Mutating a minibinder against MraZ

The target was the transcriptional regulator MraZ from Alphaproteobacteria.

Target sequence: MSNQRFISTFAGTLDGKGRVCIPAPWRSILAAQETGGVYLCPTLEGGSLDGFGQVLMDSECQRLDAMDPFLSEMHDAIASQISAESMLLPIDENGRVRLPENFIAAAGLKDKVVFVGLGRKFQIWDPDTYAPVKARRLAAARAARASFEAVAKSAESLPVPPVVSAAETGTP

Starting binder: SLSYEEMFPLLLRFHRSQGNGVSESEGRDYFDELVRTYNDDDDDEDEDEIMDMIIFNFLYYFN

Folding the sequences together gives this model.
Amino acid sequence: MSNQRFISTFAGTLDGKGRVCIPAPWRSILAAQETGGVYLCPTLEGGSLDGFGQVLMDSECQRLDAMDPFLSEMHDAIASQISAESMLLPIDENGRVRLPENFIAAAGLKDKVVFVGLGRKFQIWDPDTYAPVKARRLAAARAARASFEAVAKSAESLPVPPVVSAAETGTP
Amino acid sequence: SLSYEEMFPLLLRFHRSQGNGVSESEGRDYFDELVRTYNDDDDDEDEDEIMDMIIFNFLYYFN
Repeated sequence: MSNQRFISTFAGTLDGKGRVCIPAPWRSILAAQETGGVYLCPTLEGGSLDGFGQVLMDSECQRLDAMDPFLSEMHDAIASQISAESMLLPIDENGRVRLPENFIAAAGLKDKVVFVGLGRKFQIWDPDTYAPVKARRLAAARAARASFEAVAKSAESLPVPPVVSAAETGTP
Repeated sequence: SLSYEEMFPLLLRFHRSQGNGVSESEGRDYFDELVRTYNDDDDDEDEDEIMDMIIFNFLYYFN
């Protein structure tokens, strides 16, 4: 259903008590997933926090359960990120979440934040850190769009897209 | 410049050609939600940037 996806971008602030206000539409999504707050963890790439609800947490646990034990080093790396670094944080009556100091430091957060929806999850960024990331994401999308427009004119097979870095395409 | 209706089938075909599975109905549902959401919320963004954001988020979601 459409109320299950984290979409759009919202500006926010980190207050003097280390709290951010989760956007109201996303608080509704988290509640609909019966999350009991919000899951946060530092991103693997660094410079941001991943935010998500119970649906993605359950999906990641299922994925770990299905992994081949022969690949135990990969399994251990993913499990460490999910279980060791993720925290379920309460959302107060005003929609605010107090961030652990190590999360603030890992994401380089100061006084302003930007909330970036990615569908199954969202991210929290410092705006200055996010600006070049946003530029790269949009440039990759623009290159893909240019190839679609070329295909539409020529009726040929889709051209090979430009290389998109792992950071721009990101996988959970 | 392509309309949203022209863009969706090309975007879906491109994603499938990369070996990624996405059902047309799931792809349509998310694409339509992206179009609706970004056009309702972003009155200062130009149409090309909105399209690029939609394309990025579609590819990210189904990748």

All structures, gains, losses and neutral effects described here were computed rather than measured.

1. The first round tried F14M+E49M+Y60F. Binder F14 lay against target F148 and P161, E49 formed a salt bridge with target K134, and Y60 hydrogen-bonded to target K121. The predicted outcome for engagement of the target was a loss, so the starting binder remained the working design. M14 kept only F148, the salt bridge vanished, and F60, lacking a hydroxyl, merely grazed target L118. Any of these could have contributed.

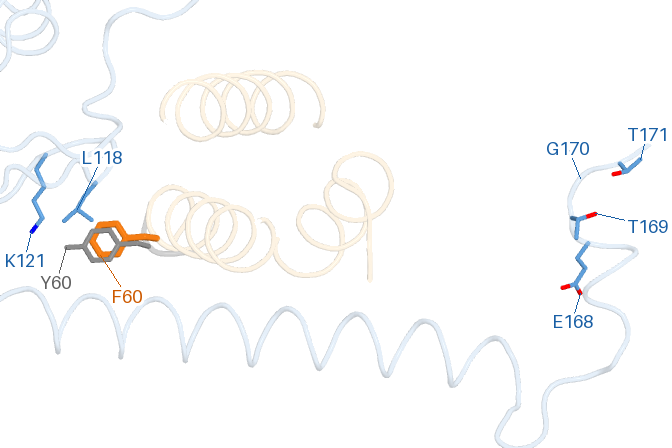
Y60F, with the old side chain gray, the new one orange, and target residues including L118 and K121 blue. Only one of the repeated predictions is pictured each time, with dashes for its possible hydrogen bonds; the discussion ignores those that don't recur across predictions.

2. Next came L10A+Q18N+E33Q. L10 rested on target F148, Q18 brushed target P161, and E33 paired with the charge of target R5. The mutations likely left modelled complex formation unaffected and were set aside. A10 still reached F148, while Q33 hydrogen-bonded to R5 and the backbone of target S2, perhaps offsetting the lost salt bridge.

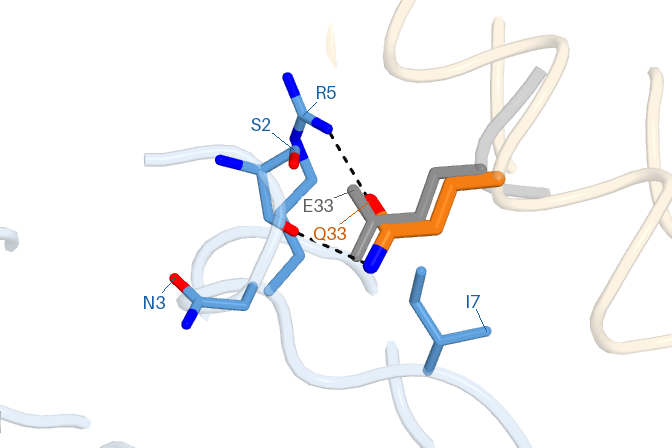
E33Q beside target S2, N3, R5 and I7.

3. E33Q+D41Y altered the same partner of target R5, along with D41, which hydrogen-bonded to target S8. The pair did not appreciably alter predicted affinity and was not kept. Q33 bonded to R5 and Y41 to S8, suggesting that comparable polar contacts had replaced the originals.

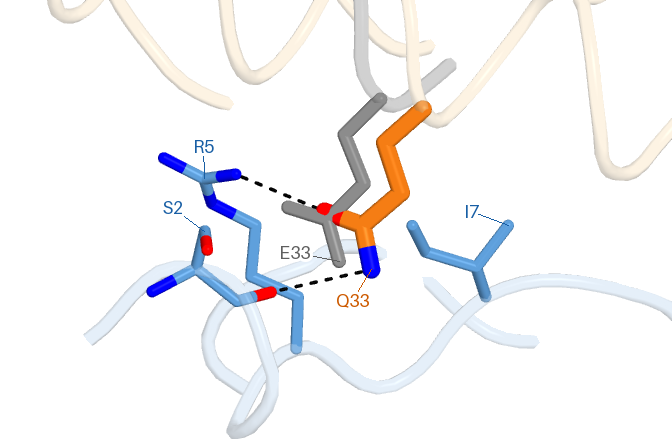
E33Q with target S2, R5 and I7.

4. L2V+F56P replaced a loop leucine touching target F148 and E149, and a third-helix ring against target R137. Predicted binding was far weaker, and both were dropped. No reliable bound arrangement emerged. Proline cannot donate the backbone hydrogen bond a helix needs, making it the likelier culprit, though it was not tested alone.

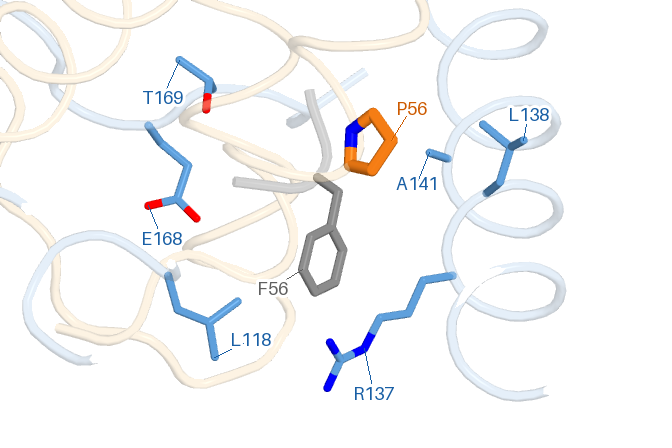
F56P near target R137, L138 and A141.

5. In L11I+E26K+N63Y, only L11 had a substantial target contact, with F148. With these introduced, binding was expected to weaken sharply, so none was retained. I11 still met F148, but the binder shifted and its Y38 left target I7 and S8. That displacement may have mattered, although its cause was unclear.

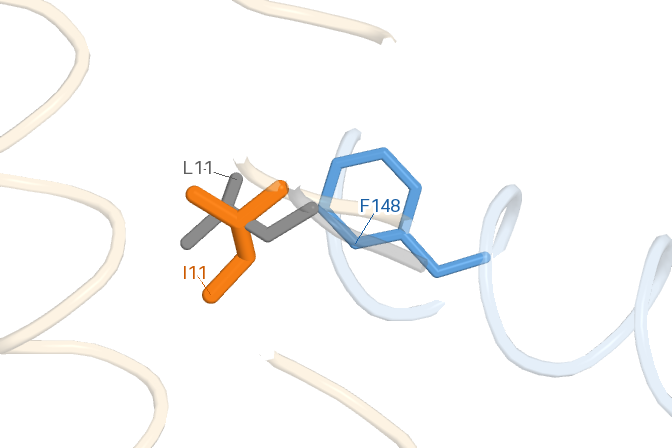
L11I next to target F148.

6. L10A+N20S shortened a leucine on target F148 and changed a loop residue with no lasting target contact. The computed outcome was a loss, leaving the working design unchanged. A10 stayed on F148, but the binder moved, separating its L34 from target I7. Since L10A had appeared in a neutral round, the loop mutation or the combination may have been responsible.

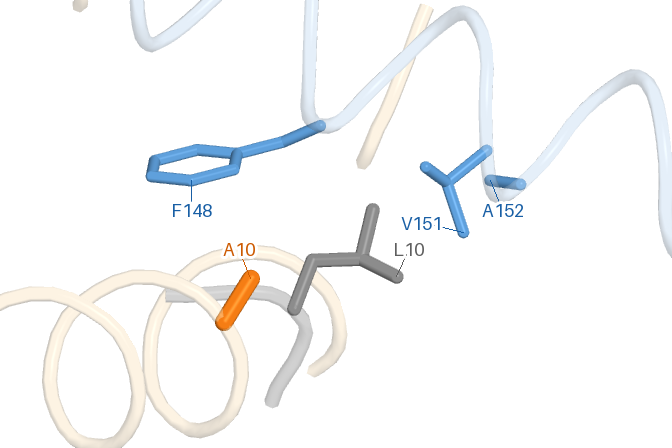
L10A among target F148, V151 and A152.

7. F14Y+E45F changed the ring against target F148 and P161, plus a loop glutamate that skimmed target K134. By prediction, the pair likely left complex formation unaffected, and it was passed over. Y14 preserved both contacts and F45 found no steady partner, so the interface apparently gained little.

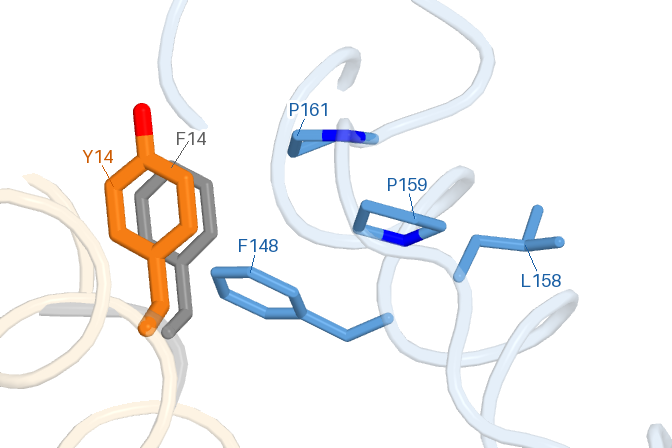
F14Y near target F148 and P161.

8. T37S+D41Y+D42N clustered around the end of the second helix. T37 touched target I7, D41 bonded to target S8, and D42 had no regular partner. These mutations increased predicted affinity and entered the working design. S37 and N42 hydrogen-bonded to S8, N42 also bonded to the backbone of target T9, and Y41 settled against target S8, F10 and P25. Y41 had not packed this way in round 3, suggesting that its new neighbors helped seat it.

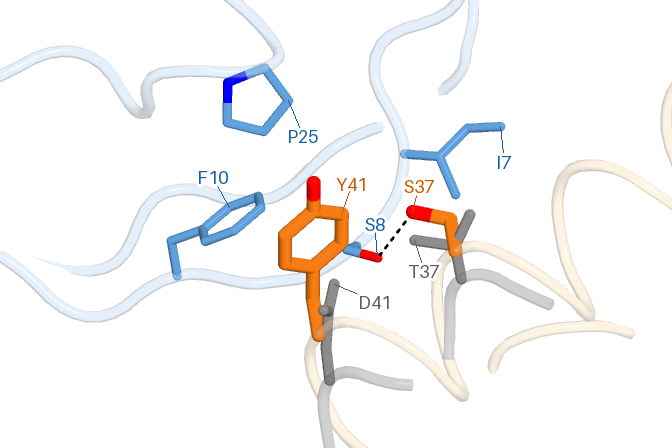
T37S and D41Y with target I7, S8, F10 and P25.

9. Y38M+N42Q replaced a ring covering target I7 and S8, and the asparagine bonded to target S8 and T9. Modelled binding was weaker, so both were discarded. M38 scarcely reached I7, and Q42 held neither bond. This patch seemed to need a broad ring, an amide of the proper length, or both.

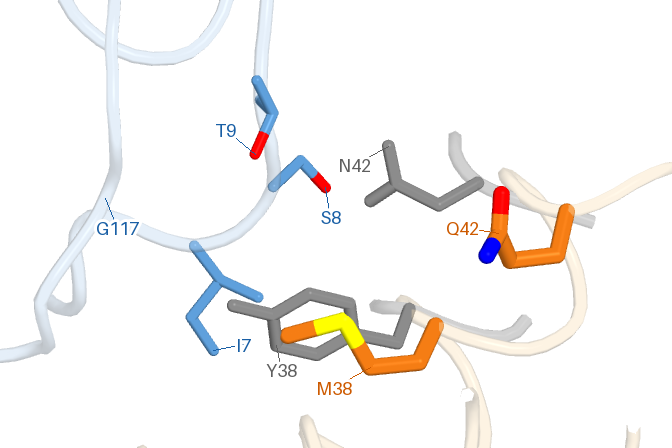
Y38M and N42Q beside target I7, S8 and T9.

10. Y30H+E33Q+F56H changed two residues lying on target R5 and I7, and the ring on target R137. Once they were introduced, computed binding weakened greatly, and the working design stood. H30 hydrogen-bonded to R5 and H56 to the R137 backbone, but Q33 lacked the salt bridge. As E33Q had been tolerated earlier, the smaller, more polar rings were plausible causes.

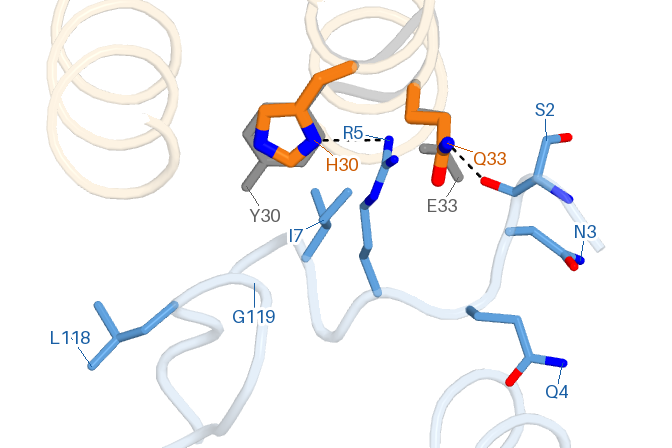
E33Q and Y30H around target S2, R5 and I7.

11. F14E+S37V+Y41D altered F14 on target F148, S37 on target I7 and S8, and Y41 on target S8, F10 and P25. The predicted result for target engagement was a loss, and the set was rejected. V37 had no hydroxyl for S8, D41 gave up F10 and P25, and binder N42 lost its bonds. Placing charged E14 against F148 may have added to the cost.

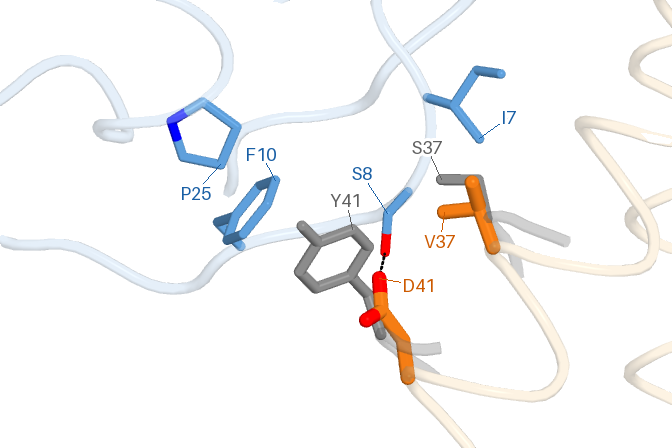
Y41D and S37V facing target I7, S8, F10 and P25.

12. M51Q+F56N+L59P all fell in the third helix, where M51 met target R145, F56 met target R137, and L59 had no steady target contact. The trio likely disfavored modelled complex formation severely and was abandoned. The binder could not be placed with confidence. Another helical proline, combined with the removal of hydrophobic side chains, may have disrupted this helix.

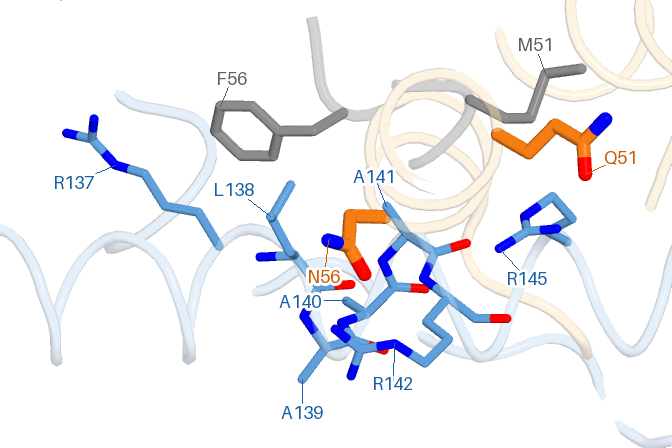
F56N and M51Q, overlaid on the earlier design's pose, near target R137 and R145.

13. Y41N+F56Y exchanged the rings against target F10 and P25 and against target R137, respectively. The change decreased predicted affinity and was not adopted. Y56 added a hydrogen bond to R137. N41 bonded to target S8, but binder S37 and N42 stopped doing so, which suggested that the Y41 ring had supported that network.

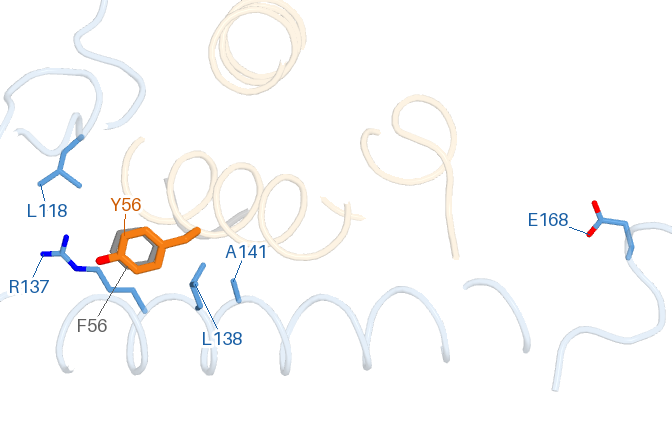
F56Y alongside target R137, L138 and A141.

14. L2K+Y38R put positive charges where L2 touched target F148 and E149, and Y38 touched target I7 and S8. Binding afterward was predicted to be weaker, so neither stayed. K2 kept only E149, R38 found no stable partner, and binder S37 lost its hold on I7 and S8. Charged side chains probably suited these partly hydrophobic surfaces poorly.

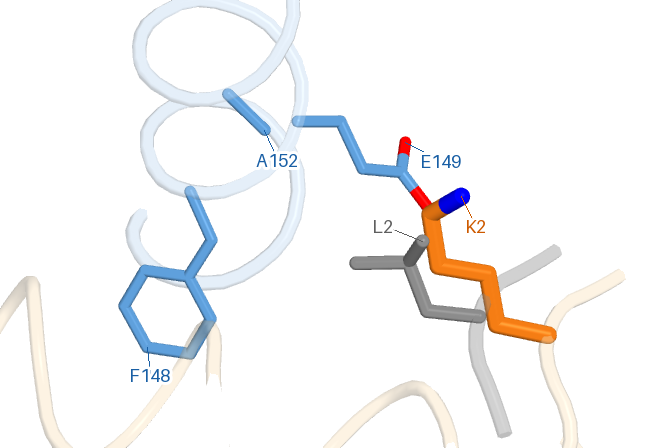
L2K by target F148, E149 and A152.

15. In M7F+D52T+Y60F, M7 had leaned on target R145 and F148, D52 had formed salt bridges with target R142 and R145, and Y60 had touched target L118. Introducing them was predicted to weaken binding greatly, and they were left out. T52 hydrogen-bonded to R145, but the salt bridges disappeared and the binder shifted. Losing the negative charge between the arginines was a plausible cause, though not an isolated one.

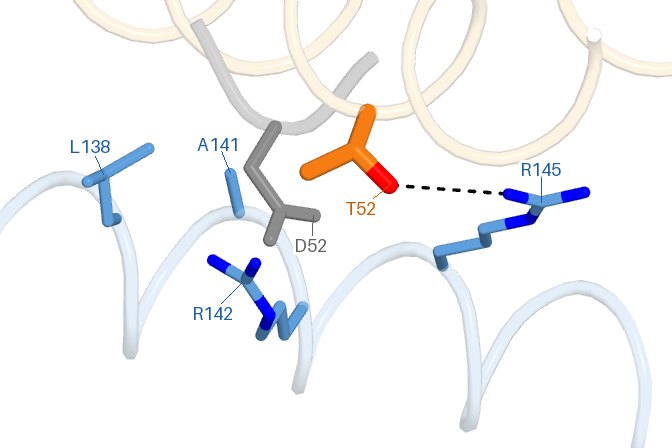
D52T near target R142 and R145.

16. L10A+E49T trimmed the leucine on target F148 and replaced the glutamate paired with target K134. The predicted outcome for engagement was an improvement, and both joined the working design. A10 retained F148, T49 only brushed target L138, binder E45 took over the K134 salt bridge, and binder F14 reached target A144. These adjustments may explain the gain, but neither mutation could be credited alone.

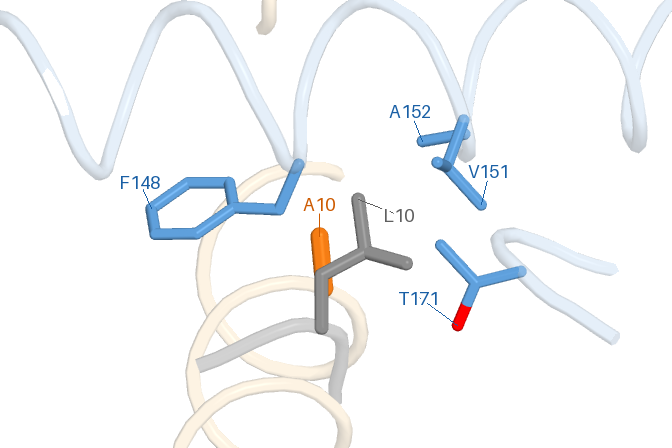
L10A with target F148, V151 and A152.

The best design overall carried L10A+T37S+D41Y+D42N+E49T and was predicted to bind better than the starting binder, with a confidently modelled interface.

Final sequence: SLSYEEMFPALLRFHRSQGNGVSESEGRDYFDELVRSYNDYNDDEDEDTIMDMIIFNFLYYFN

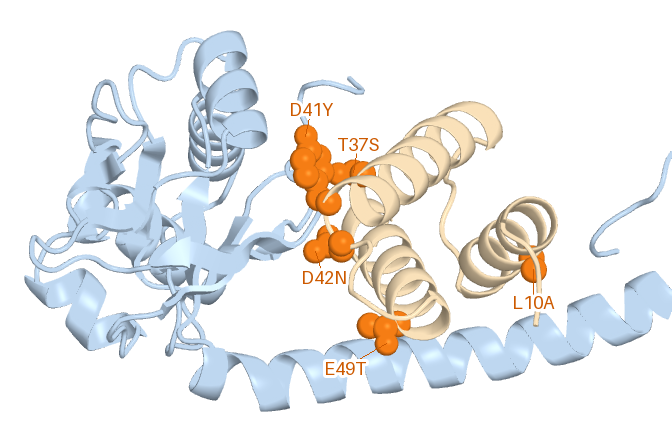
The final complex, with the target pale blue, the binder pale orange, and side chains that differ from the start as orange spheres.

Near the target's N terminus, the predictions favored aromatic packing supported by precise polar contacts. Binder Y30 and Y61, with acidic D29 and E33, surrounded target R5, while binder L34 and Y38 covered target I7. Short, polar S37 and N42 and the Y41 ring did best together against target S8, T9, F10 and P25.

Along the target's K134 to E149 helix, they favored binder acids facing target bases: E45 at K134, D48 at R145, and D52 at R142 and R145. Hydrophobic binder M51, I55 and F56 lined that helix, and binder M7, L11 and F14 gathered around target F148, where alanine sufficed at binder position 10.

The predictions disfavored combinations that put proline in the binder's third helix, made F56 more polar, neutralized D52, or placed charges at binder positions 2, 14 or 38. Because mutations always came in groups, these single-position preferences remained inferences.